# Mutating a nanobody against a bacterial toxin

Target, a bacterial toxin or one domain of it: MASTGVHPRVCLRHPELSEDDVLAAWKGVIASSPRLQKDRDEYVAVGFDGNGRLLEMVAVRGANGHWLIYHAMTPPSARTLGELGMGR

Starting nanobody: QVQLVESGGGLVQAGGSLRLSCTASGRTSNIYLVAWFRQAPGKEREFLATVLWSNGNKYYMDSVKGRFTISRDKGKNTVYLQMDSLKPEDTAVYYCTAIDENSIDMSYWGQGTQVTVSS

Folding the sequences together gives this model.
Amino acid sequence: MASTGVHPRVCLRHPELSEDDVLAAWKGVIASSPRLQKDRDEYVAVGFDGNGRLLEMVAVRGANGHWLIYHAMTPPSARTLGELGMGR
Amino acid sequence: QVQLVESGGGLVQAGGSLRLSCTASGRTSNIYLVAWFRQAPGKEREFLATVLWSNGNKYYMDSVKGRFTISRDKGKNTVYLQMDSLKPEDTAVYYCTAIDENSIDMSYWGQGTQVTVSS
């Protein structure tokens, strides 16, 4: 059974975000793109948390199929929005 | 500085349809997106669907794909949520929200409209 975790550094670096906020945004991902990495399965994504904030997230999928979100912030950067086709 | 008003809620039998409207006023030229959320009694608010204002791209949660359709009318500053094949589980207060392109970390919320689906 695959699960999703949030790396502890995310909320330490971004105390305005809780783990629950990030997990809600992960369930509510509206756009995502893989990053071509030779040694890991990494995705950038944008999704809505339960408070209506748009979060950017970066996650890796481990060999066991579990996800680890190691970066999240709000608002998404302009670069991330552009990469995902959500730019202005 | 955007005001949103939802309308179109009501009581409907299971299997029925409703069309919700969300009309924006004020400084609407800077809208980045409009989204629909809902909150059922005793549950957390959940995202349903969104439309990007400039290009009209639409995104849906899997739970409503195929049943709900979001659309916009830029001339009327209005976003619609067409809800078909309604189930009692869809009973909730429905909210629209807008994100401003100059403050993407801030959302404007309407007051909500009640949708009740009877069995």

The nanobody meets the toxin at strand residues Ile30, Phe48 and Gly52 and loop residues Pro75, Met86 and Arg88, using all three CDRs and part of its framework. Numbering is sequential along each chain, not by an antibody scheme. All structures and outcomes here are model predictions, untested by experiment. Each step mutates the reference, meaning the best nanobody so far.

## Step 1: positions 105 and 107

With threonine in place of Asp105 and phenylalanine in place of Ser107, predicted binding is essentially unchanged. Threonine keeps the contact with toxin Pro75. Phenylalanine trades a hydrogen bond to the backbone of toxin Gly52 for packing against toxin Arg53, perhaps an even exchange. The starting design remains the reference.

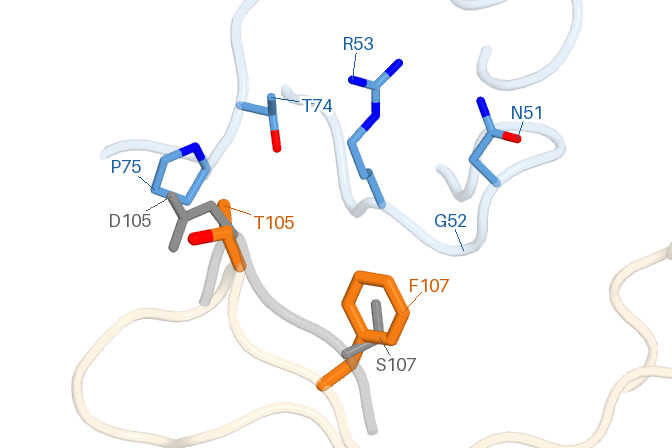
Phe107 and Thr105 with toxin Gly52, Arg53 and Pro75; old side chains are gray, new ones orange and toxin residues blue. Only one of the repeated predictions is pictured each time, with dashes for its possible hydrogen bonds; a bond that most other predictions lack is treated as absent in the text.

## Step 2: positions 32, 35, 52 and 107

Methionine in place of Tyr32 and Ser107, serine in place of Ala35 and isoleucine in place of Leu52 make predicted binding much weaker. No reliable complex emerges, so the cause is uncertain. One candidate is the loss of Tyr32, which in the reference hydrogen-bonds to the backbone of toxin Met86 and lies against toxin Arg88. The mutations are dropped.

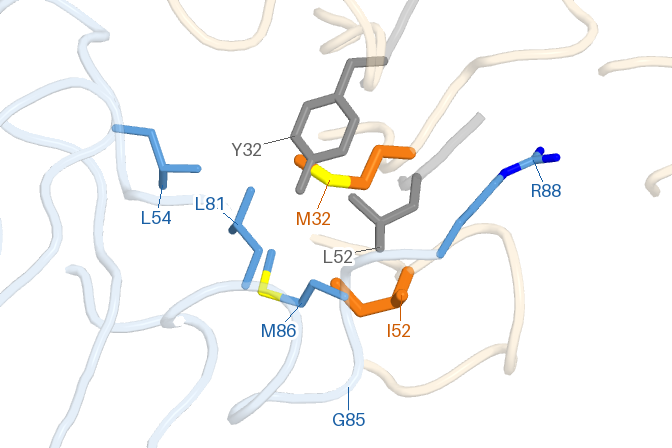
Met32 and Ile52 with toxin Leu81, Met86 and Arg88.

## Step 3: positions 57 and 102

Aspartate in place of Asn57, with tryptophan in place of Asn102, is expected to hurt. Position 57 loses its faint contact with toxin Gly85. The tryptophan only grazes toxin Arg88, while the nanobody's Tyr32 stops packing against that arginine, which may be the real cost. Neither mutation is kept.

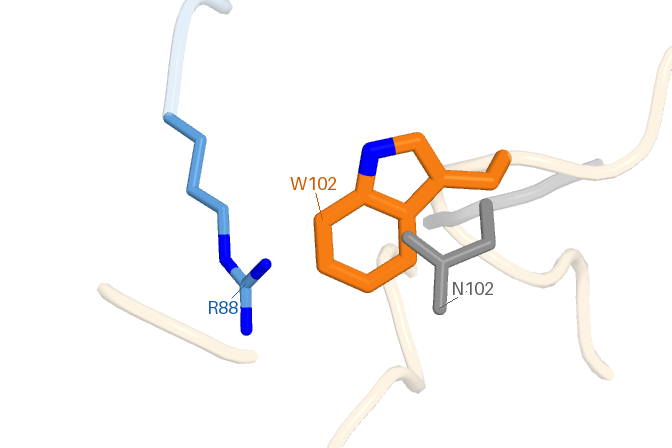
Trp102 with toxin Arg88.

## Step 4: positions 57 and 101

Leucine in place of Asn57 and asparagine in place of Glu101 leave computed binding about level. Position 57 still just brushes toxin Gly85. Asparagine retains the packing and backbone hydrogen bond with toxin Arg88, suggesting that these contacts need no negative charge. The reference stands.

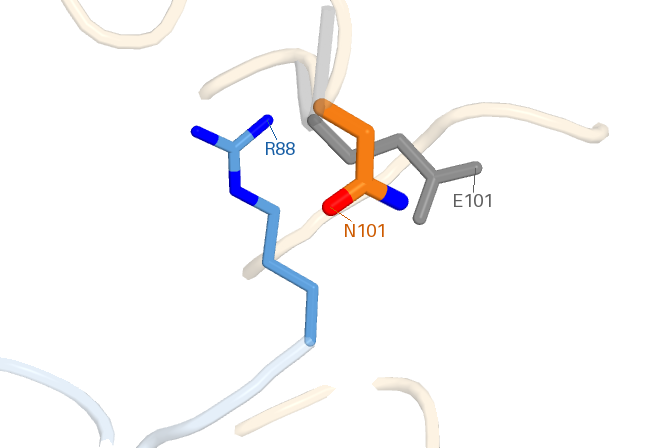
Asn101 with toxin Arg88.

## Step 5: positions 32 and 57

Computed binding goes down sharply with leucine in place of Tyr32 and threonine in place of Asn57. The variant has no dependable placement on the toxin. Position 57 is peripheral and has just accepted leucine, so suspicion falls on position 32, where the ring and hydroxyl are both gone. Both mutations are discarded.

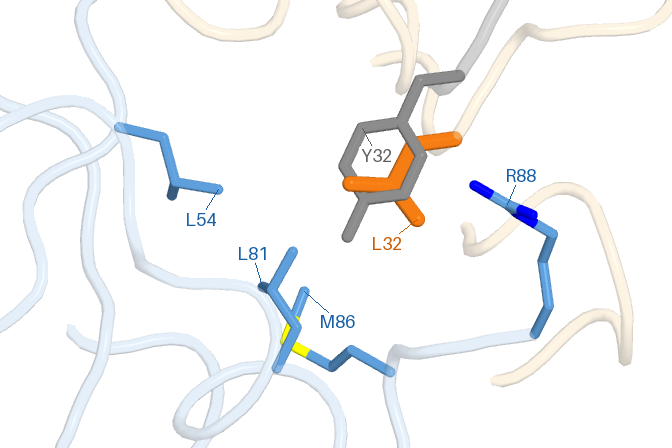
Leu32 with toxin Leu81, Met86 and Arg88.

## Step 6: positions 33 and 101

The variant with isoleucine in place of Leu33 and aspartate in place of Glu101 is predicted to bind better. Isoleucine still rests on toxin Phe48, while the shorter aspartate hardly reaches toxin Arg88. Elsewhere, the nanobody's Ile99 shifts from toxin Phe48 to Leu54, and its Ser107 and Trp109 gain a backbone hydrogen bond and packing, respectively, at toxin Asn51. The benefit may come from this resettling. This becomes the reference.

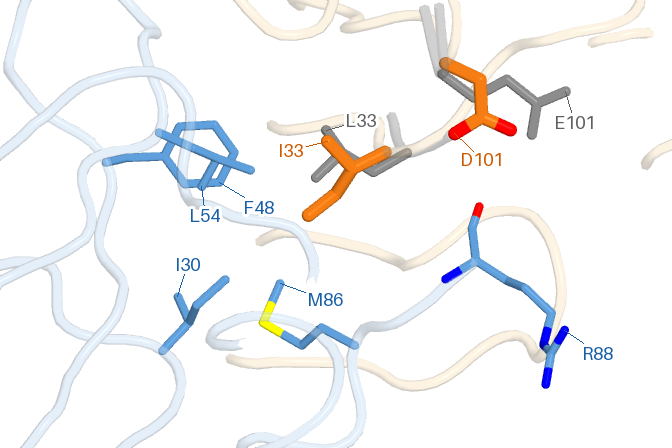
Ile33 and Asp101 with toxin Phe48, Leu54 and Arg88.

## Step 7: positions 29 and 59

Phenylalanine in place of both Ser29 and Tyr59 makes predicted binding stronger. Position 29 has no steady toxin contact before or after. Phe59 gives up a hydrogen bond to the backbone of toxin Val29 but still packs against toxin Val29 and Ile30, nonpolar partners suited to a plain ring. The nanobody's Asp101 gains a backbone hydrogen bond to toxin Arg88, though the contacts do not explain how. Both mutations enter the reference.

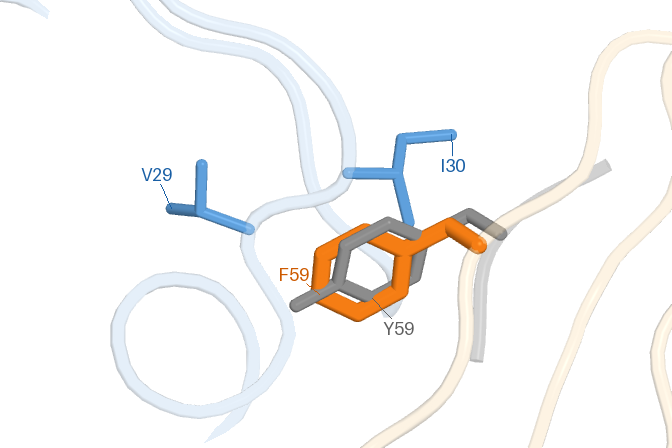
Phe59 with toxin Val29 and Ile30.

## Step 8: positions 32, 33, 35 and 101

Phenylalanine in place of Tyr32, leucine in place of Ile33, glycine in place of Ala35 and serine in place of Asp101 greatly reduce predicted binding. Phe32 packs against toxin Leu81 and Arg88 but loses the hydrogen bond to toxin Met86, and Gly35 loses toxin Phe48. Ser101 forfeits the hydrogen bond and salt bridge that the reference makes with toxin Arg88. These losses apparently outweigh gains that include wider hydrophobic contact by Leu33. None is carried forward.

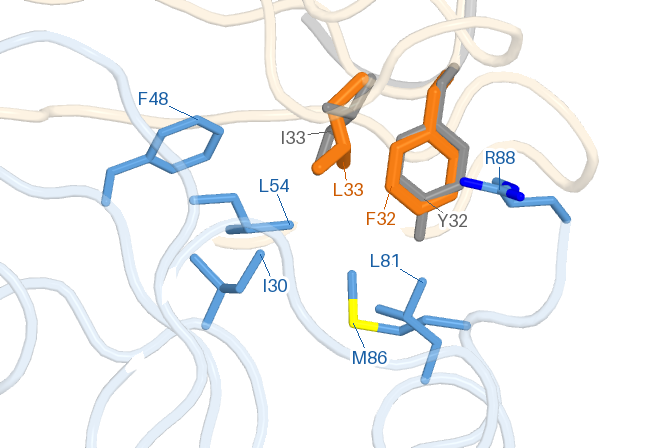
Phe32 and Leu33 with toxin Phe48, Leu81, Met86 and Arg88.

## Step 9: positions 50 and 104

With isoleucine in place of Thr50 and valine in place of Ile104, the nanobody is predicted to bind far worse. Its position on the toxin is unresolved. In the reference, Thr50 fits against toxin Ile30 and Phe48, and Ile104 spans toxin Pro75 and Arg88. Extra bulk at the first or shorter reach at the second could be responsible. The reference is retained.

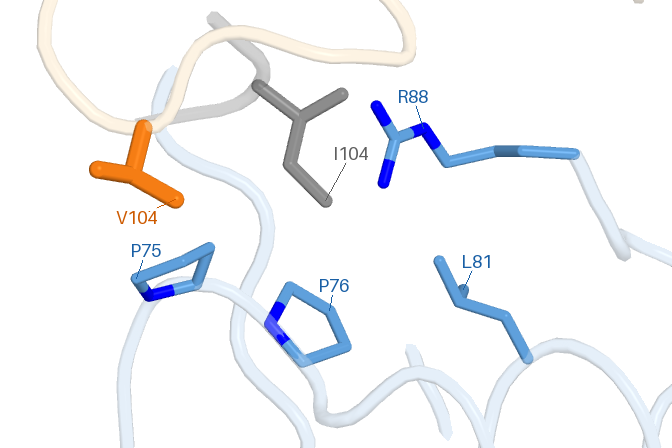
Val104, laid onto the reference pose, with toxin Pro75, Pro76, Leu81 and Arg88.

## Step 10: positions 99 and 105

Leucine in place of Ile99 and serine in place of Asp105 make no clear difference to predicted binding. Leucine packs against toxin Leu54, which the isoleucine only skims, and serine stays on toxin Pro75. The nanobody's Arg45 loses a hydrogen bond to the backbone of toxin Gly50, possibly cancelling the gain. The pair is not adopted.

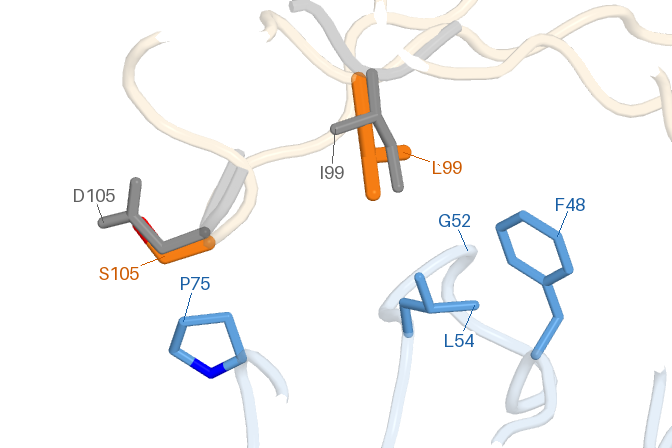
Leu99 and Ser105 with toxin Phe48, Leu54 and Pro75.

## Step 11: positions 33, 99, 100 and 101

Leucine in place of Ile33, Ile99 and Asp100, plus serine in place of Asp101, is expected to hurt badly. There is no trustworthy complex to inspect. Serine cannot form the salt bridge to toxin Arg88, and Asp100, which has no steady toxin contact, might support the shape of CDR3. The set is dropped.

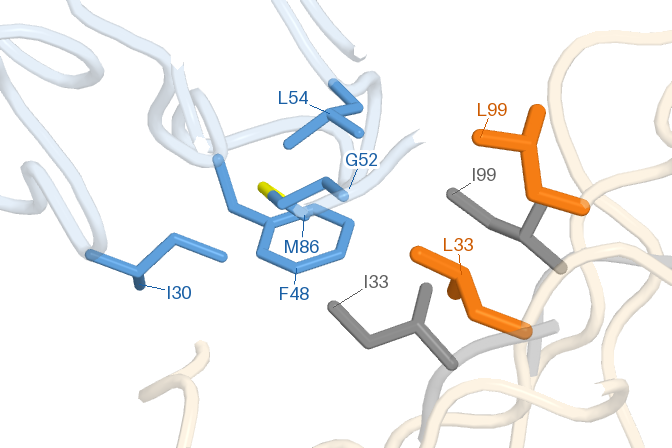
Leu33 and Leu99 with toxin Ile30, Phe48 and Leu54.

## Step 12: positions 32, 55, 59 and 101

Predicted binding is far weaker with proline in place of Tyr32, aspartate in place of Asn55, valine in place of Phe59 and serine in place of Asp101. No convincing arrangement is found. The mutations remove two partners of toxin Arg88 and the ring covering toxin Val29 and Ile30, so blame cannot be assigned to one. The reference holds.

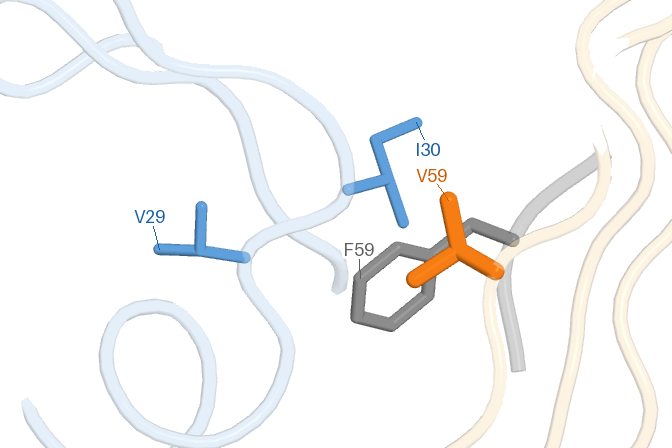
Val59 with toxin Val29 and Ile30.

## Step 13: positions 99, 103, 105 and 107

With leucine in place of Ile99, aspartate in place of Ser103, serine in place of Asp105 and proline in place of Ser107, computed binding goes up. Leu99 and Ser105 meet toxin Leu54 and Pro75 as in step 10, where they were neutral together, so the other two mutations probably matter. Proline turns a glancing contact into packing against toxin Gly52 and Arg53, and may stiffen CDR3. Asp103 puts a negative charge just within reach of toxin Arg88. All four join the reference.

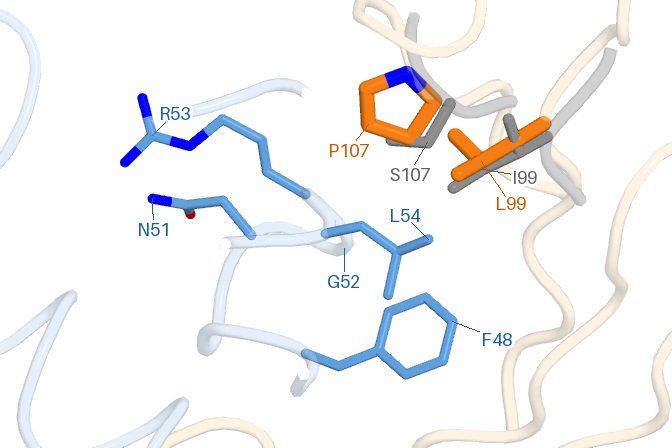
Pro107 and Leu99 with toxin Gly52, Arg53 and Leu54.

## Step 14: positions 52 and 99

Serine in place of Leu52 and valine in place of Leu99 strongly reduce predicted binding. Serine loses the contact with toxin Met86, and valine leaves toxin Leu54, merely brushing toxin Phe48. The nanobody's Tyr32 picks up toxin Leu54, but this seems too little to replace two hydrophobic contacts. Both leucines stay.

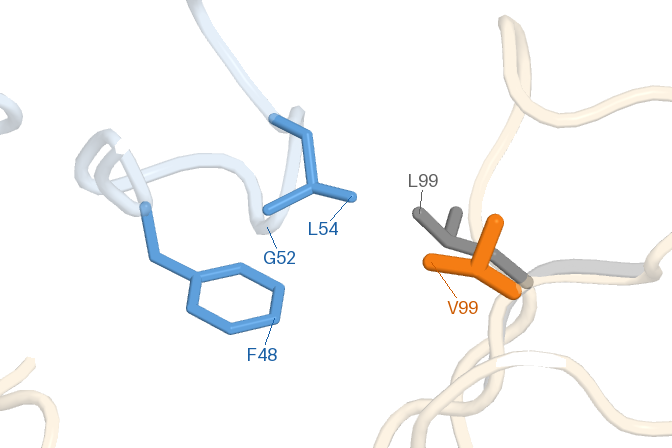
Val99 with toxin Phe48, Gly52 and Leu54.

## Step 15: positions 35 and 105

Computed binding falls steeply with leucine in place of Ala35 and arginine in place of Ser105. The two positions still touch toxin Phe48 and Pro75, respectively, but the nanobody's Phe37 loses its contact with that phenylalanine. The larger leucine may crowd it out, though an effect of arginine's charge cannot be excluded. Neither is kept.

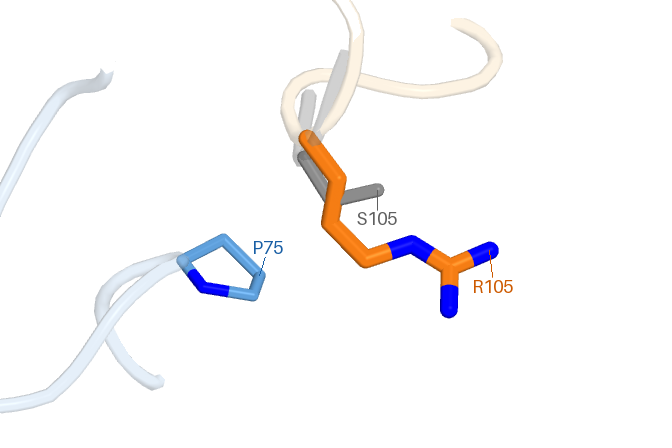
Arg105 with toxin Pro75.

## Step 16: positions 103 and 105

Histidine in place of Asp103 and methionine in place of Ser105 give a variant predicted to bind worse. Methionine maintains the packing against toxin Pro75, while histidine loses the light contact with toxin Arg88. Removing a negative charge near that arginine is a plausible cause. The reference is unchanged.

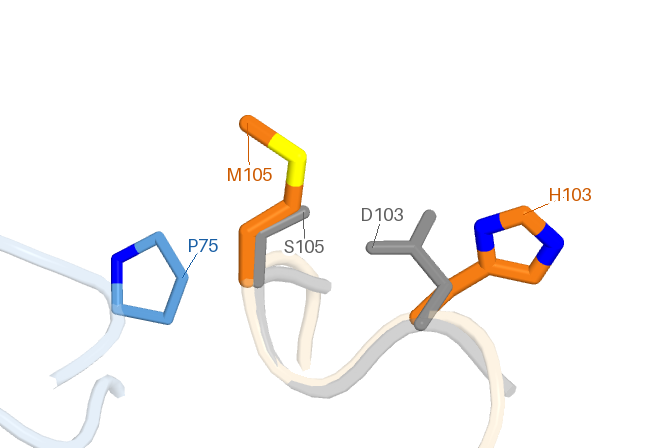
Met105 and His103 with toxin Pro75.

## Step 17: positions 50 and 107

Tyrosine in place of Thr50, with threonine in place of Pro107, is expected to hurt considerably. Tyrosine adds a contact with toxin Met86, and threonine hydrogen-bonds to the backbone of toxin Gly52 but leaves toxin Arg53. The nanobody's Leu99 gains toxin Phe48, while its Phe37 loses toxin Gly50. As in step 9, a larger residue at position 50 may disturb the fit. Both mutations are dropped.

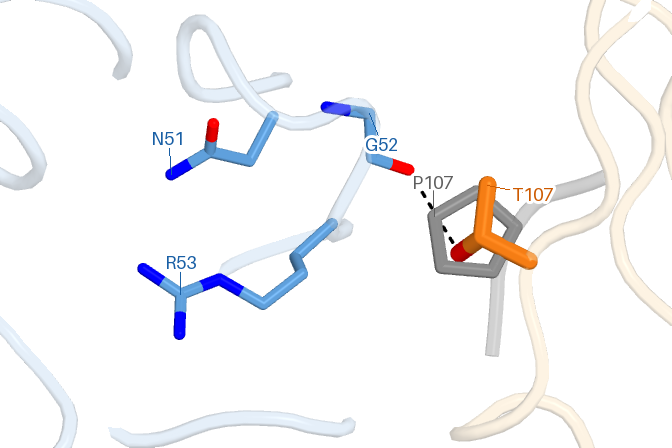
Thr107 with toxin Asn51, Gly52 and Arg53.

## What the predictions favor

The best design comes from step 13 and carries the mutations of steps 6, 7 and 13. It is predicted to bind far better than the start, with a confidently modelled interface.

Final nanobody: QVQLVESGGGLVQAGGSLRLSCTASGRTFNIYIVAWFRQAPGKEREFLATVLWSNGNKFYMDSVKGRFTISRDKGKNTVYLQMDSLKPEDTAVYYCTALDDNDISMPYWGQGTQVTVSS

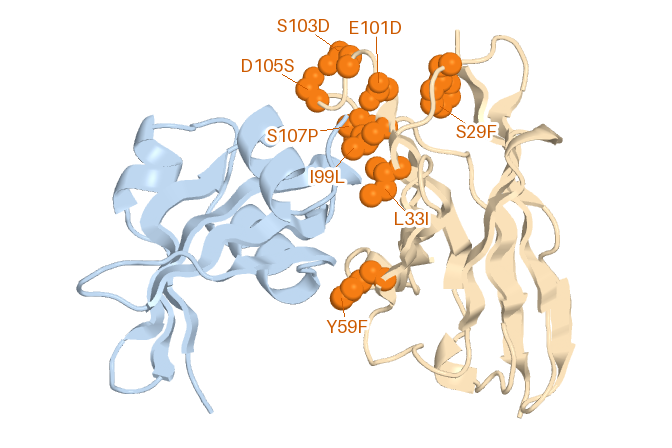
The final complex, with the toxin pale blue, the nanobody pale orange and side chains that differ from the start as orange spheres.

Mutations always came in groups, so preferences at single positions are inferences. The predictions favor a close, largely hydrophobic fit around toxin Phe48, made by the nanobody's Ile33, Phe37 and Phe47 and its small Ala35 and Thr50. Around this, an aromatic ring at 59 covers toxin Val29 and Ile30, and leucines at 52 and 99 meet toxin Met86 and Leu54. Proline at 107 suits toxin Gly52 and Arg53, while framework Arg45 and Trp109 hydrogen-bond to the backbone of the same toxin turn.

Near toxin Arg88, the models favor Tyr32, with its hydrogen bond to toxin Met86, along with Ile104 and aspartates at 101 and 103. Position 105 reaches toxin Pro75 with every side chain seen there, but small polar residues fare best. The changes to avoid are replacing Tyr32, enlarging positions 35 or 50, trimming the hydrophobic contacts, and putting serine at 101.